# Reading a strand-and-lysine surface: an antibody against 3-hydroxybutyryl-CoA dehydratase

How do you hold a surface that is greasy in one spot and charged in the next? That is the problem posed by 3-hydroxybutyryl-CoA dehydratase from Negativicutes. The site is built largely of strands and the loops beside them. Valines, leucines and an isoleucine sit among lysines, glutamates, an arginine and an aspartate. The strands also offer backbone hydrogen-bonding groups. A binder therefore needs aromatic and aliphatic surface, matched charges, and loops that can come close to the backbone.

Every structure and every binding effect described here is computed, not measured in a laboratory.

The target sequence is: MKEISKGDVFILPAKNVTQAMINHYADAAEDHNPLHIDPEFAKTTRFGGTIAHGMLSVAFIQELMIRTFGRVWLENGVIEVSFMAPVRPGEVITTEAKVTKAVPAEGQGDKLQIRMQVVCLNGKKEKVIKGTTEVIVS

The starting antibody, heavy chain variable domain (HC) then light chain variable domain (LC), is: VH: EVHLVESGGALVKPGGSLKLSCAASGFYISPYLMSWVRQTPDKRLEWVATINGVESSTYYPDSVKGQFTISRDNAKNTLYLQMSSLKSEDTAMYYCSIRRGHNKDYWGQGTSVTVSS VL: DVLMTQTPLSLPVSLGDQASISCKSSQSVDEGYFGYTLEWYLQKPGQSPKLLVYKASNRFSGVPDRFSGSGSGTDFTLKISRVEAEDLGTYYCFQLDGFTYAFGGGTKLEIK

Co-folded model of the target and the binder:
């Protein structure tokens, strides 16, 4: 972990977002807004069909952070995001992180503060969510 | 200091099998993109396998799909290439390559595989 | 899969000449976060390939400024403004597209 430095890049391979995945997320998150799970309702909206929860994309970022940093991410990770575009059933979403800062953590001995730019991209390379993450590693 | 050291190259007969290793030191391989690239006697570089260290997904060109298997052992900080049904066209110098970022790629010195009767 | 077409295959030069090597990709090479970067490598006999240029035009640390990369889309060029003896060897262009690697066929830079 201490060898991580600016410019390091981490990639979560593509996720195929299906209606079934969205429905499973809705059950797990207890968020059954019909925009996400009811095609008849969703087709009457400006989206023209169901869309994934914004937080599903955040879950992809969190998965990348957990697989990269492990338990430390759960202990002290910080995430801020902006939602850029809806994710529709059938879309393929990749998640990427790039280290923008890796410096000694202020007042924490030999620990390293890591800041990252993060993004989820659809199959057309369009951003659906972007943001920053921070974590302190030893 | 970062080092990648390949080993396991040998002379094998057609149809044989071989497992190559790439031991890494100076950094932890777990989250990075890792690949095997071979250089044939005519000096062409050919990609043969990739594993994404974040999630153990694997990728192969059609020419070796079903014949080669990339894997890793995080506890040993080592990347592997299992080769089977070897043919004369698999004769090459095999390099491991690990990419941490756009200008952060590391290559080993290579290990030689010769397939000959 | 992405195909990288590199020309010429052999480039004989005199020391001090300018050299130019072309690389054409079968698919557009877009700047995104990292799965598409166009790079140039030099390999000297008995050595592994060494990075010269990344992201099409950025020289790697310690690479002399007589090396310059350029291009976009599908067409890329590496130029050496004044060839020196230490520049001799085989040059490869390279693209990482997602998780797959694609190399050009190589250009051997050699003395006439």
């Amino acid at each position: 972990m201490k060898e991580i430095s600016k410019g390091d890049v981490f990639i979560l391979p593509a996720k195929n977002v299906t209606q079934a995945m969205i429905n499973h997320y809705a059950d797990a998150a207890e968020d059954h807004n019909p925009l996400h799970i009811d095609p008849e309702f969703a087709k009457t909206t400006r989206f023209g069909g169901t869309i994934a929860h914004g937080m599903l994309s955040v879950a992809f970022i969190q998965e990348l952070m957990i697989r990269t940093f492990g338990r430390v991410w759960l202990e002290n990770g910080v995430i801020e995001v902006s939602f850029m575009a809806p994710v529709r059933p059938g879309e393929v979403i990749t998640t990427e992180a790039k280290v923008t800062k890796a410096v000694p953590a202020e007042g924490q001995g030999d620990k390293l503060q890591i800041r990252m730019q993060v993004v989820c991209l659809n199959g057309k390379k369009e951003k659906v969510i972007k943001g920053t993450t921070e974590v302190i590693v030893s | 200091e970062v080092h990648l050291v390949e080993s396991g190259g040998a002379l094998v007969k057609p149809g044989g099998s071989l497992k190559l290793s790439c031991a890494a030191s100076g950094f932890y391989i777990s989250p990075y993109l890792m690949s095997w690239v071979r250089q044939t006697p005519d000096k062409r570089l050919e990609w043969v396998a990739t594993i994404n260290g974040v999630e153990s997904s694997t990728y192969y060109p059609d020419s070796v799909k079903g014949q080669f298997t990339i894997s890793r052992d995080n506890a040993k900080n080592t990347l592997y290439l299992q080769m089977s049904s070897l043919k004369s066209e698999d004769t090459a110098m095999y390099y491991c390559s690990i990419r941490r970022g756009h200008n952060k790629d590391y290559w080993g010195q290579g290990t030689s595989v010769t397939v000959s009767s | 899969d992405v195909l990288m077409t590199q020309t010429p295959l052999s480039l004989p030069v005199s020391l001090g000449d300018q050299a130019s090597i072309s690389c054409k990709s079968s698919q557009s090479v877009d700047e995104g976060y990292f799965g598409y970067t166009l790079e140039w490598y030099l390999q000297k006999p008995g050595q592994s390939p060494k990075l010269l240029v990344y992201k099409a035009s950025n020289r790697f640390s310690g690479v002399p400024d007589r090396f310059s990369g350029s291009g976009s889309g599908t067409d890329f060029t590496l130029k050496i403004s004044r060839v020196e003896a230490e520049d001799l060897g085989t040059y490869y262009c390279f693209q990482l597209d997602g998780f797959t690697y694609a190399f050009g066929g190589g250009t051997k830079l050699e003395i006439k």

Residues are numbered sequentially along each chain. At the start, HC R100 and HC K104, both in CDR-H3, form salt bridges with target D8. HC Y32 in CDR-H1 hydrogen-bonds to D8 and touches F10. On the other side, LC Y33 and LC F34 in CDR-L1 lie over the strands, and LC F99 in CDR-L3 rests on I11 and P13. This design is the first incumbent.

1. The first variant carries HC G101D in CDR-H3 and LC F34W in CDR-L1. It is much less likely to bind, by the model, so the incumbent stays. HC G101 only grazes target G7 and V9, while LC F34 lies against V9 and E96. The model cannot place either new side chain reliably, so there are no new contacts to compare. One possible reason is that an aspartate at HC 101 brings negative charge near target D8. The pair does not tell us how tryptophan at LC 34 behaves by itself.

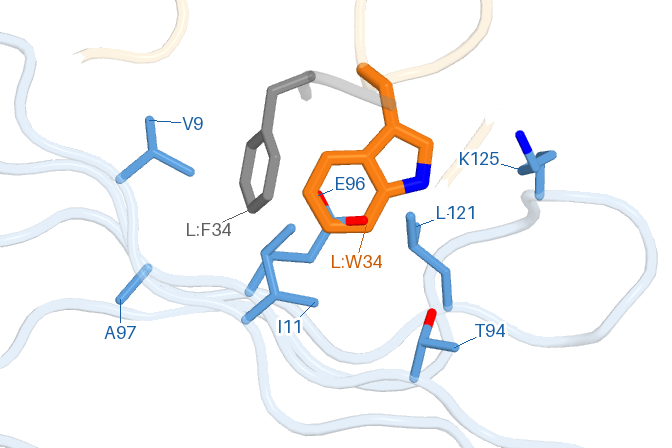
Close-up of LC F34W in trial 1, the variant laid onto the earlier design's pose, with the old side chain gray, the new one orange, and target V9, I11, T94, E96, A97, L121 and K125 blue. The close-ups each come from a single predicted structure, whose polar contacts are dashed; the description keeps to bonds found in a majority of the models.

2. Next come HC F27Y in CDR-H1 and LC Y33L in CDR-L1. Predicted binding is much weaker, and the incumbent is kept. HC F27 sits against target E3. LC Y33 hydrogen-bonds to Q117 and K127 and covers V119, L121 and the K127 side chain. Neither replacement is placed with confidence. Leucine has no ring and no hydroxyl, so it probably cannot serve this mixed greasy and polar patch as tyrosine does, though HC F27Y may share the blame.

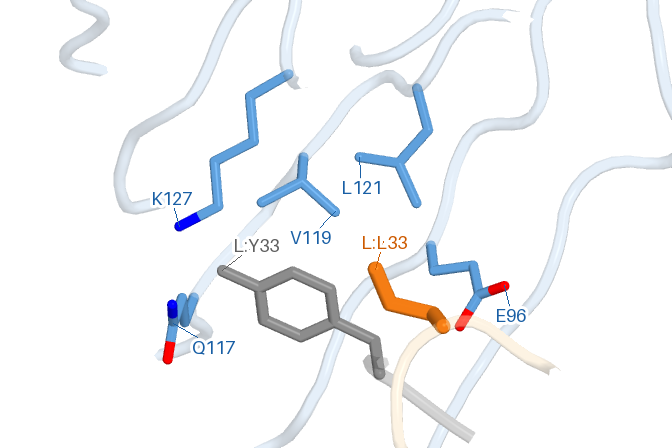
Close-up of LC Y33L in trial 2, with target E96, Q117, V119, L121 and K127 drawn.

3. This variant combines HC E55Q in CDR-H2 with LC Y33M in CDR-L1. The modelled interaction gets much weaker, and nothing is carried forward. HC E55 touches target P13 and R67, and LC Y33 has the same polar and nonpolar partners as before. Again the model gives no dependable position for the new residues. Methionine is flexible and greasy but cannot hydrogen-bond like tyrosine, while glutamine gives up a negative charge near R67. Either loss could matter, and the pair does not separate them.

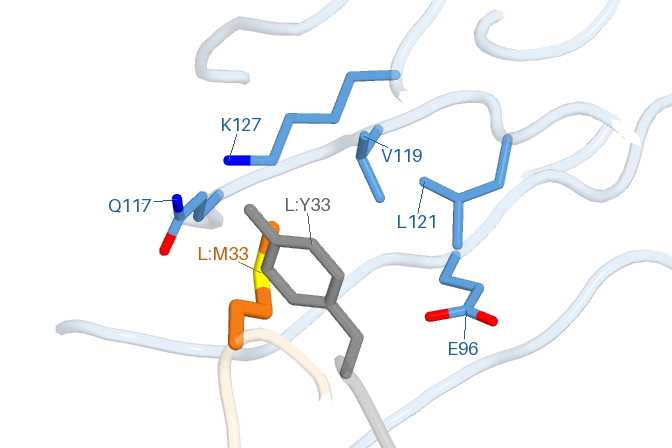
Close-up of LC Y33M in trial 3, the variant laid onto the earlier design's pose, with target E96, Q117, V119, L121 and K127 drawn.

4. Now LC Y33H is tried alone. The variant is much less likely to bind, by the model, and the incumbent survives. With a single substitution, the predicted loss belongs to this position. Histidine keeps a ring and can hydrogen-bond, yet the model finds no reliable placement for it beside Q117, V119, L121 and K127. Its smaller, more polar ring may simply cover the nonpolar part of the patch less well.

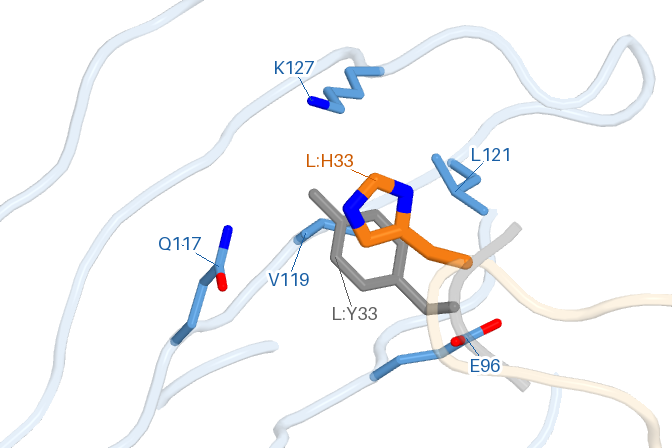
Close-up of LC Y33H in trial 4, with target E96, Q117, V119, L121 and K127 drawn.

5. Two heavy-chain substitutions follow: HC S30R in CDR-H1 and HC N52I in CDR-H2. Predicted binding is stronger, and both become part of the new incumbent. The local contacts do not explain it. HC S30 has no steady target contact, and neither does R30. HC N52 hydrogen-bonds to the backbone of I11 and touches P13, whereas I52 loses both. Elsewhere, HC V54 gains a backbone-to-backbone hydrogen bond with R67, LC E31 comes against K125, and the backbone of LC G35 bonds to E96. HC E55 lets go of P13 and R67. Those rearrangements may compensate, but neither substitution can claim the credit alone.

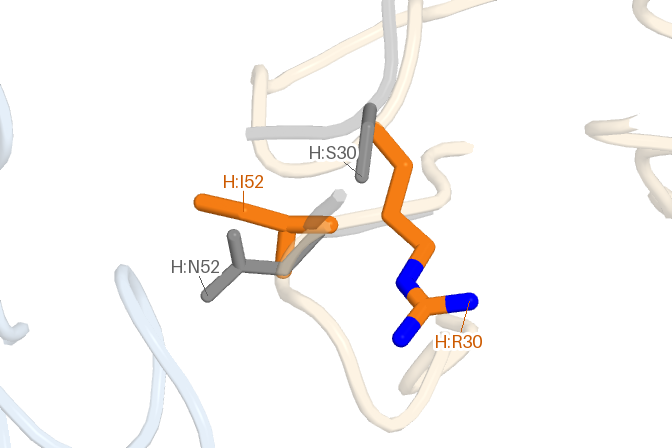
Close-up of HC N52I and HC S30R in trial 5, the old binder laid onto the new pose, with no target residue close enough to be drawn.

6. On this new incumbent, the variant has HC G101I in CDR-H3 and LC G35R in CDR-L1. The modelled interaction gets much weaker, so both are dropped. HC G101 only brushes V9, and LC G35 offers its backbone to E96. Neither new side chain settles into a position the model trusts. Both glycines are replaced by something far larger, and crowding is a reasonable suspicion, although the trial cannot say at which site.

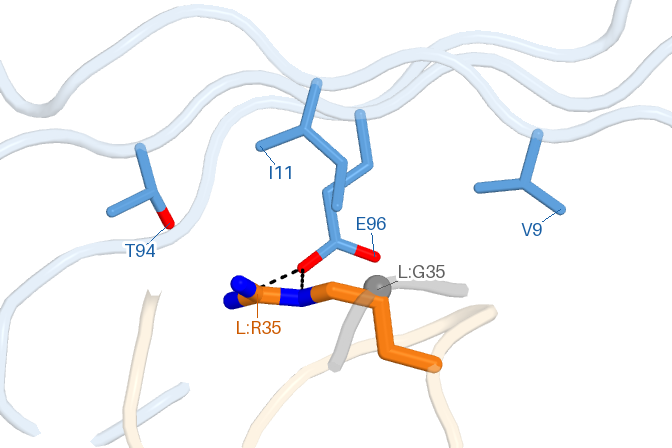
Close-up of LC G35R in trial 6, with target V9, I11, T94 and E96 drawn.

7. LC F34Y adds just one hydroxyl in CDR-L1. Predicted binding is much weaker, and phenylalanine remains. In the incumbent, LC F34 lies against V9, E96, A97, K98, Q117 and V119, and its backbone hydrogen-bonds to E96. The model offers no trustworthy pose for Y34. Perhaps the extra hydroxyl is poorly accommodated in this closely packed spot, but without new contacts that remains a guess.

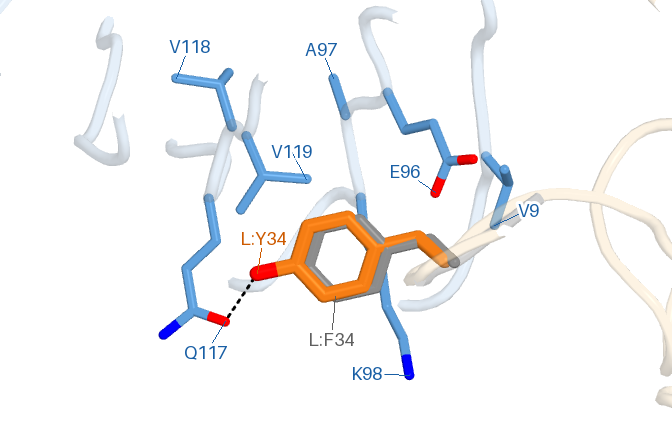
Close-up of LC F34Y in trial 7, with target V9, E96, A97, K98, Q117, V118 and V119 drawn.

8. The next variant is LC G35K, alone. It is much less likely to bind, by the model, and the glycine stays. This time the new contacts are visible: K35 touches I11 and E96, and its backbone keeps the bond to E96. Yet HC K104 no longer touches G7, LC E31 leaves K125, and LC Y33 loses its hydrogen bond to K127. The long side chain may gain local contact by disturbing its neighbors.

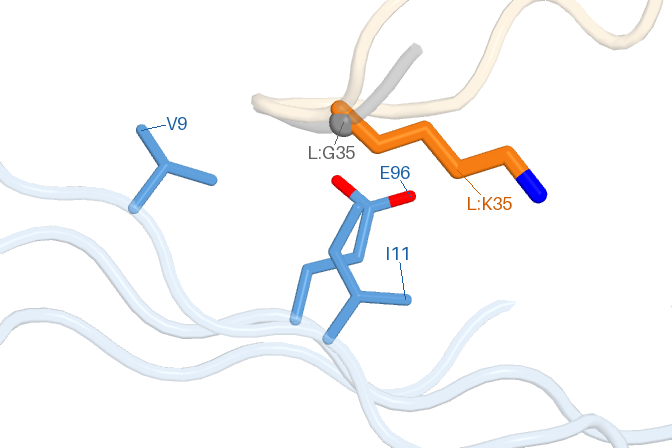
Close-up of LC G35K in trial 8, with target V9, I11 and E96 drawn.

9. HC E55G removes a side chain from CDR-H2. The modelled interaction gets much weaker, and the incumbent holds. This is puzzling, because HC E55 has no steady target contact here, and G55 is not placed reliably. The contacts give no reason for the size of the loss. Glycine's extra flexibility might loosen the loop, but that is only an inference.

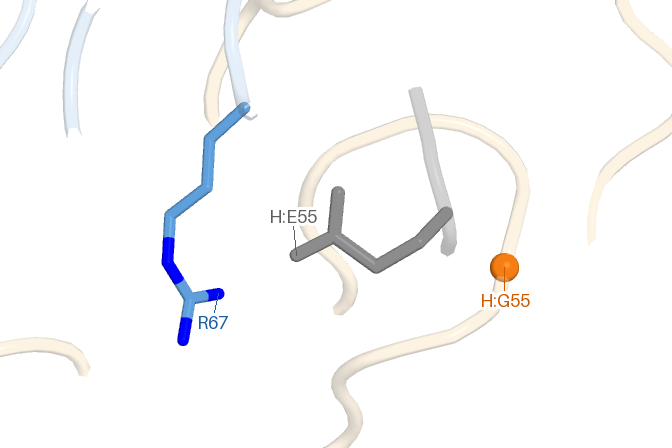
Close-up of HC E55G in trial 9, the variant laid onto the earlier design's pose, with target R67 drawn.

10. LC G32V, also alone, puts a small branched side chain into CDR-L1. Predicted binding is stronger, and V32 joins the incumbent. LC G32 merely grazes E96 and L121, while V32 rests firmly against E96. LC F34 gives up V119 in exchange. The likeliest reason is added contact surface where glycine has almost none.

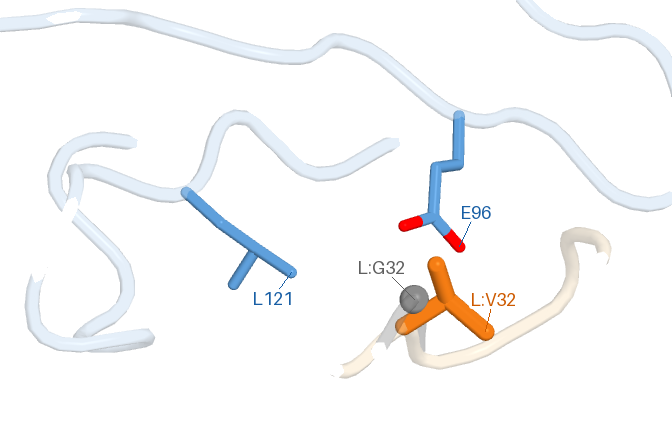
Close-up of LC G32V in trial 10, with target E96 and L121 drawn.

11. Two light-chain rings are replaced next: LC Y36N in CDR-L1 and LC F99L in CDR-L3. The variant is much less likely to bind, by the model, and both rings are retained. LC Y36 scarcely reaches I11, but LC F99 covers I11 and P13, and neither replacement keeps a steady contact. The antibody also shifts: HC R30 now hydrogen-bonds to the backbones of R67 and T68, while HC V54 and LC E31 lose their partners, R67 and K125. Losing aromatic surface is a plausible cause, with the share of each position unknown.

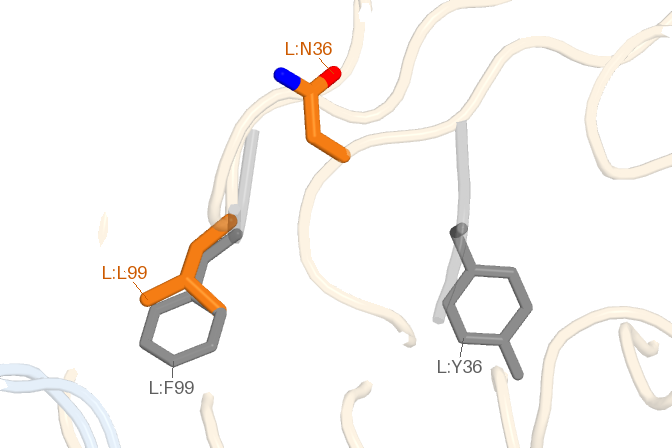
Close-up of LC F99L and LC Y36N in trial 11, the old binder laid onto the new pose, with no target residue close enough to be drawn.

12. Three neighbors in CDR-L1 change together: LC Y33F, LC F34L and LC Y36W. Predicted binding is weaker, and the incumbent remains. F33 keeps L121 but loses V119, K127 and the backbone bond to E96. L34 keeps that bond through its own backbone but gives up V9 and Q117. W36 finds K125, and the whole pose moves. Leucine's smaller, nonaromatic surface may contribute, but the three effects cannot be separated.

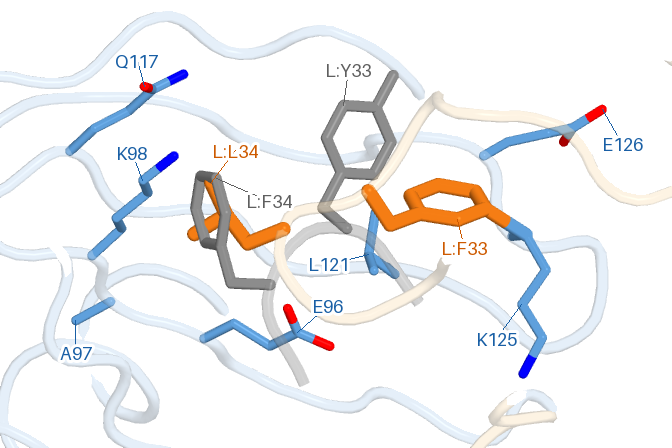
Close-up of LC F34L and LC Y33F in trial 12, with target E96, A97, K98, Q117, L121, K125 and E126 drawn.

13. Here the substitutions are LC G35Y in CDR-L1 and LC A56V in CDR-L2. The modelled interaction gets weaker, and neither is kept. Y35 gains contact with I11 and T94 and a hydrogen bond to T94, but the backbone bond from position 35 to E96 disappears. LC 56 has no steady target contact before or after. The pose shifts as well, costing LC E31 its place on K125. The bulky ring may force that move, though LC A56V is not excluded as a contributor.

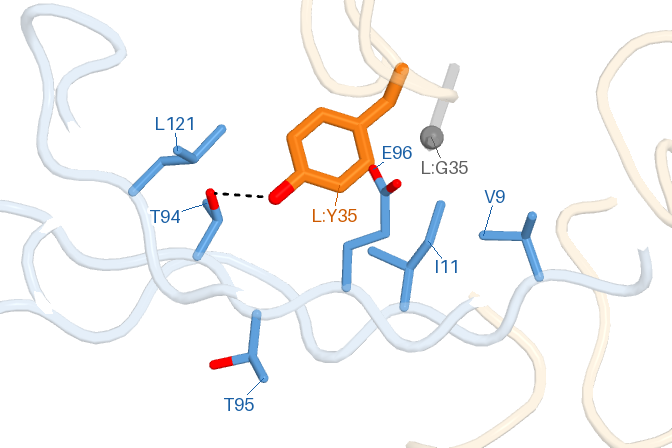
Close-up of LC G35Y in trial 13, with target V9, I11, T94, T95, E96 and L121 drawn.

14. Back on the heavy chain, the variant carries HC Y32F in CDR-H1 and HC S57D in CDR-H2. It is less likely to bind, by the model, so the incumbent continues. F32 still touches D8 and F10 but loses the hydrogen bond to D8. D57 lies against P13, where S57 only skimmed R67. The missing hydroxyl is the clearest candidate, since phenylalanine cannot make that polar contact, but HC S57D comes along with it.

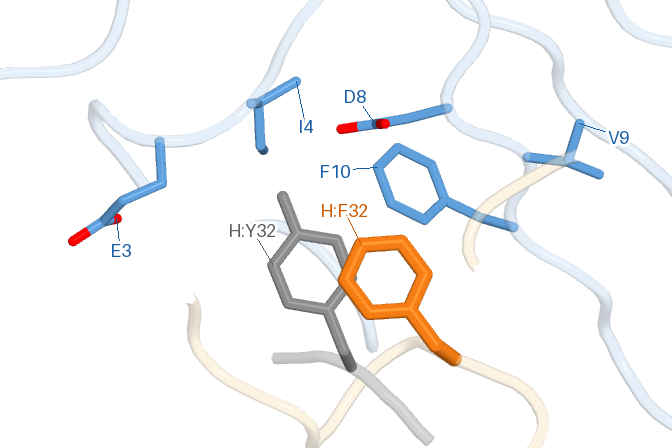
Close-up of HC Y32F in trial 14, with target E3, I4, D8, V9 and F10 drawn.

15. This variant combines HC R100Q in CDR-H3 with LC Y33R and LC F34E in CDR-L1. Predicted binding is much weaker, and all three are set aside. Q100 touches D8 and F10 but cannot form the arginine's salt bridge with D8. R33 retains L121 and loses V119 and K127. E34 pairs with K98 yet sits near E96, another negative charge. HC Y32 also loses D8 as the pose shifts. Disrupted charge matching is a fair inference, with no single culprit.

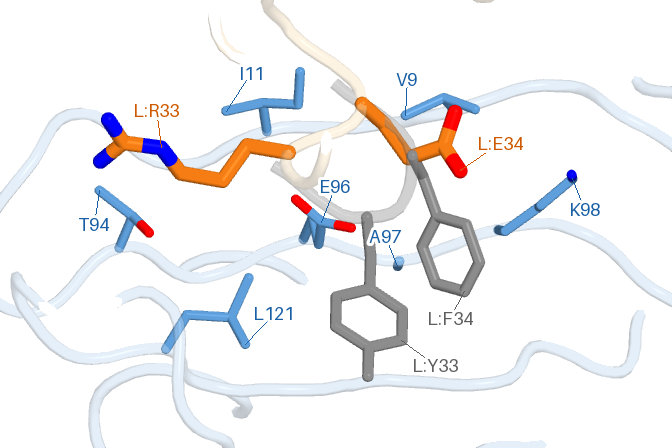
Close-up of LC F34E and LC Y33R in trial 15, with target V9, I11, T94, E96, A97, K98 and L121 drawn.

16. The three substitutions are HC V54I in CDR-H2, and LC E31D and LC V32E in CDR-L1. The modelled interaction gets much weaker, and the incumbent is unchanged. I54 still touches R67 but loses the backbone-to-backbone bond. D31, one carbon shorter than glutamate, no longer reaches K125. E32 swaps its contact with E96 for a salt bridge to K127, and the backbone bond from LC Y33 to E96 is lost. One new salt bridge apparently does not repay the combined losses.

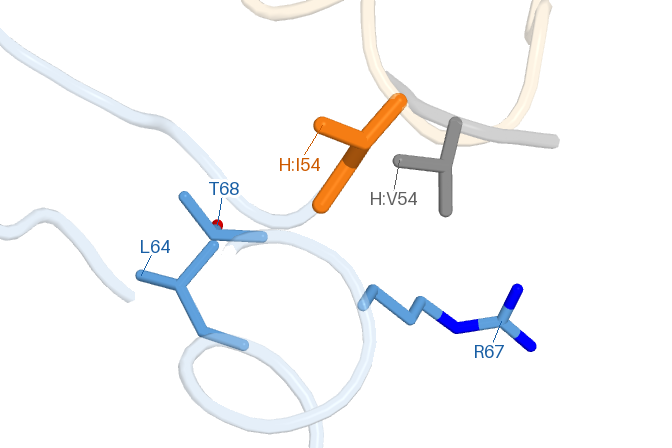
Close-up of HC V54I in trial 16, the old binder laid onto the new pose, with target L64, R67 and T68 drawn.

17. Last on the bench are HC Y28T in CDR-H1, and LC V32Y and LC F34W in CDR-L1. Predicted binding is stronger, and all three enter the incumbent. T28 still touches E3. LC Y32 spreads over I11, T94 and E96, and its side chain hydrogen-bonds to the backbone of L12. W34 keeps the old partners of F34, adds V118 and V119, and retains the backbone bond to E96. Larger aromatic surface in CDR-L1 is the natural inference, but the trial does not divide the credit.

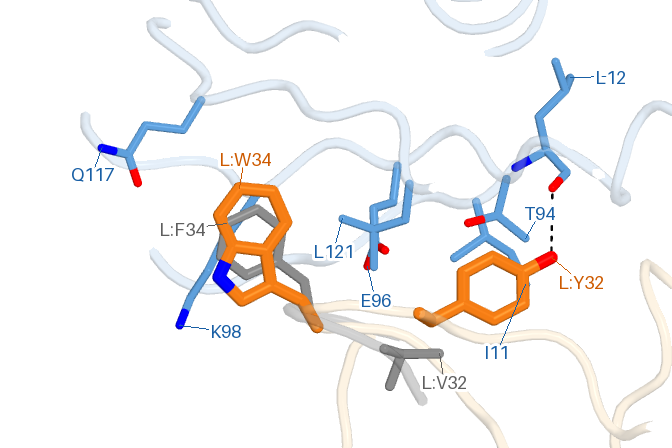
Close-up of LC F34W and LC V32Y in trial 17, with target I11, L12, T94, E96, K98, Q117 and L121 drawn.

That variant is the overall best. It differs from the start by HC Y28T, S30R and N52I, and by LC G32Y and F34W, and its predicted binding is far stronger than the starting design's.

The final sequence, HC then LC, is: VH: EVHLVESGGALVKPGGSLKLSCAASGFTIRPYLMSWVRQTPDKRLEWVATIIGVESSTYYPDSVKGQFTISRDNAKNTLYLQMSSLKSEDTAMYYCSIRRGHNKDYWGQGTSVTVSS VL: DVLMTQTPLSLPVSLGDQASISCKSSQSVDEYYWGYTLEWYLQKPGQSPKLLVYKASNRFSGVPDRFSGSGSGTDFTLKISRVEAEDLGTYYCFQLDGFTYAFGGGTKLEIK

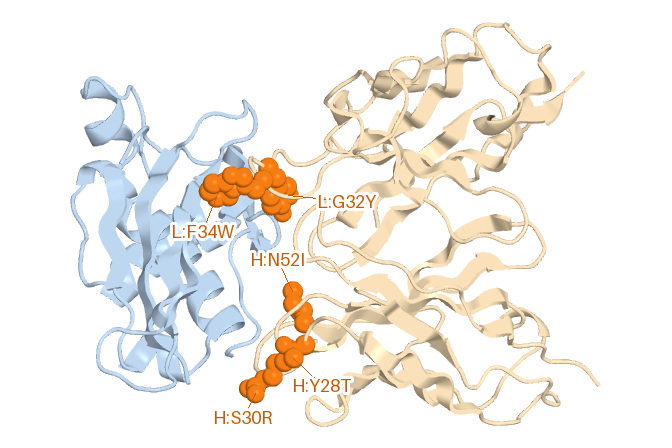
The whole final complex, with the target pale blue, the binder pale orange, and the side chains that differ from the start shown as orange spheres.

So what does this target want from a binder? The predictions favor an aromatic CDR-L1 laid along the strands. At LC 33, tyrosine outlasts every alternative, and histidine fails there alone. At LC 34, a large ring suits V9, A97 and the side chains around them. Tryptophan appears in the best design, but it also appears in a losing pair, so its benefit depends on context or companions. Tyrosine at 34 is disfavored by itself. LC 32 gains from valine alone, and tyrosine there belongs to the best combination. LC 35 should stay glycine: lysine alone is disfavored, and the trials with arginine or tyrosine point the same way.

On the heavy chain, D8 calls for positive charge, supplied by HC R100 and HC K104, with HC Y32 adding a hydrogen bond. Only HC K104 goes untested, and the evidence for the other two comes from combined substitutions. HC V54 and LC E31 are best left alone for now, on similarly shared evidence. LC F99 appears to want its ring over P13. HC E55 deserves caution, because its removal is costly in the model for reasons the contacts do not show.

What to avoid, then, is bulk at LC 35, lost aromatic surface at LC 33 and 34, and negative charge near E96 or D8. A new contact is not a gain in itself: several losing variants make one while the rest of the interface slips.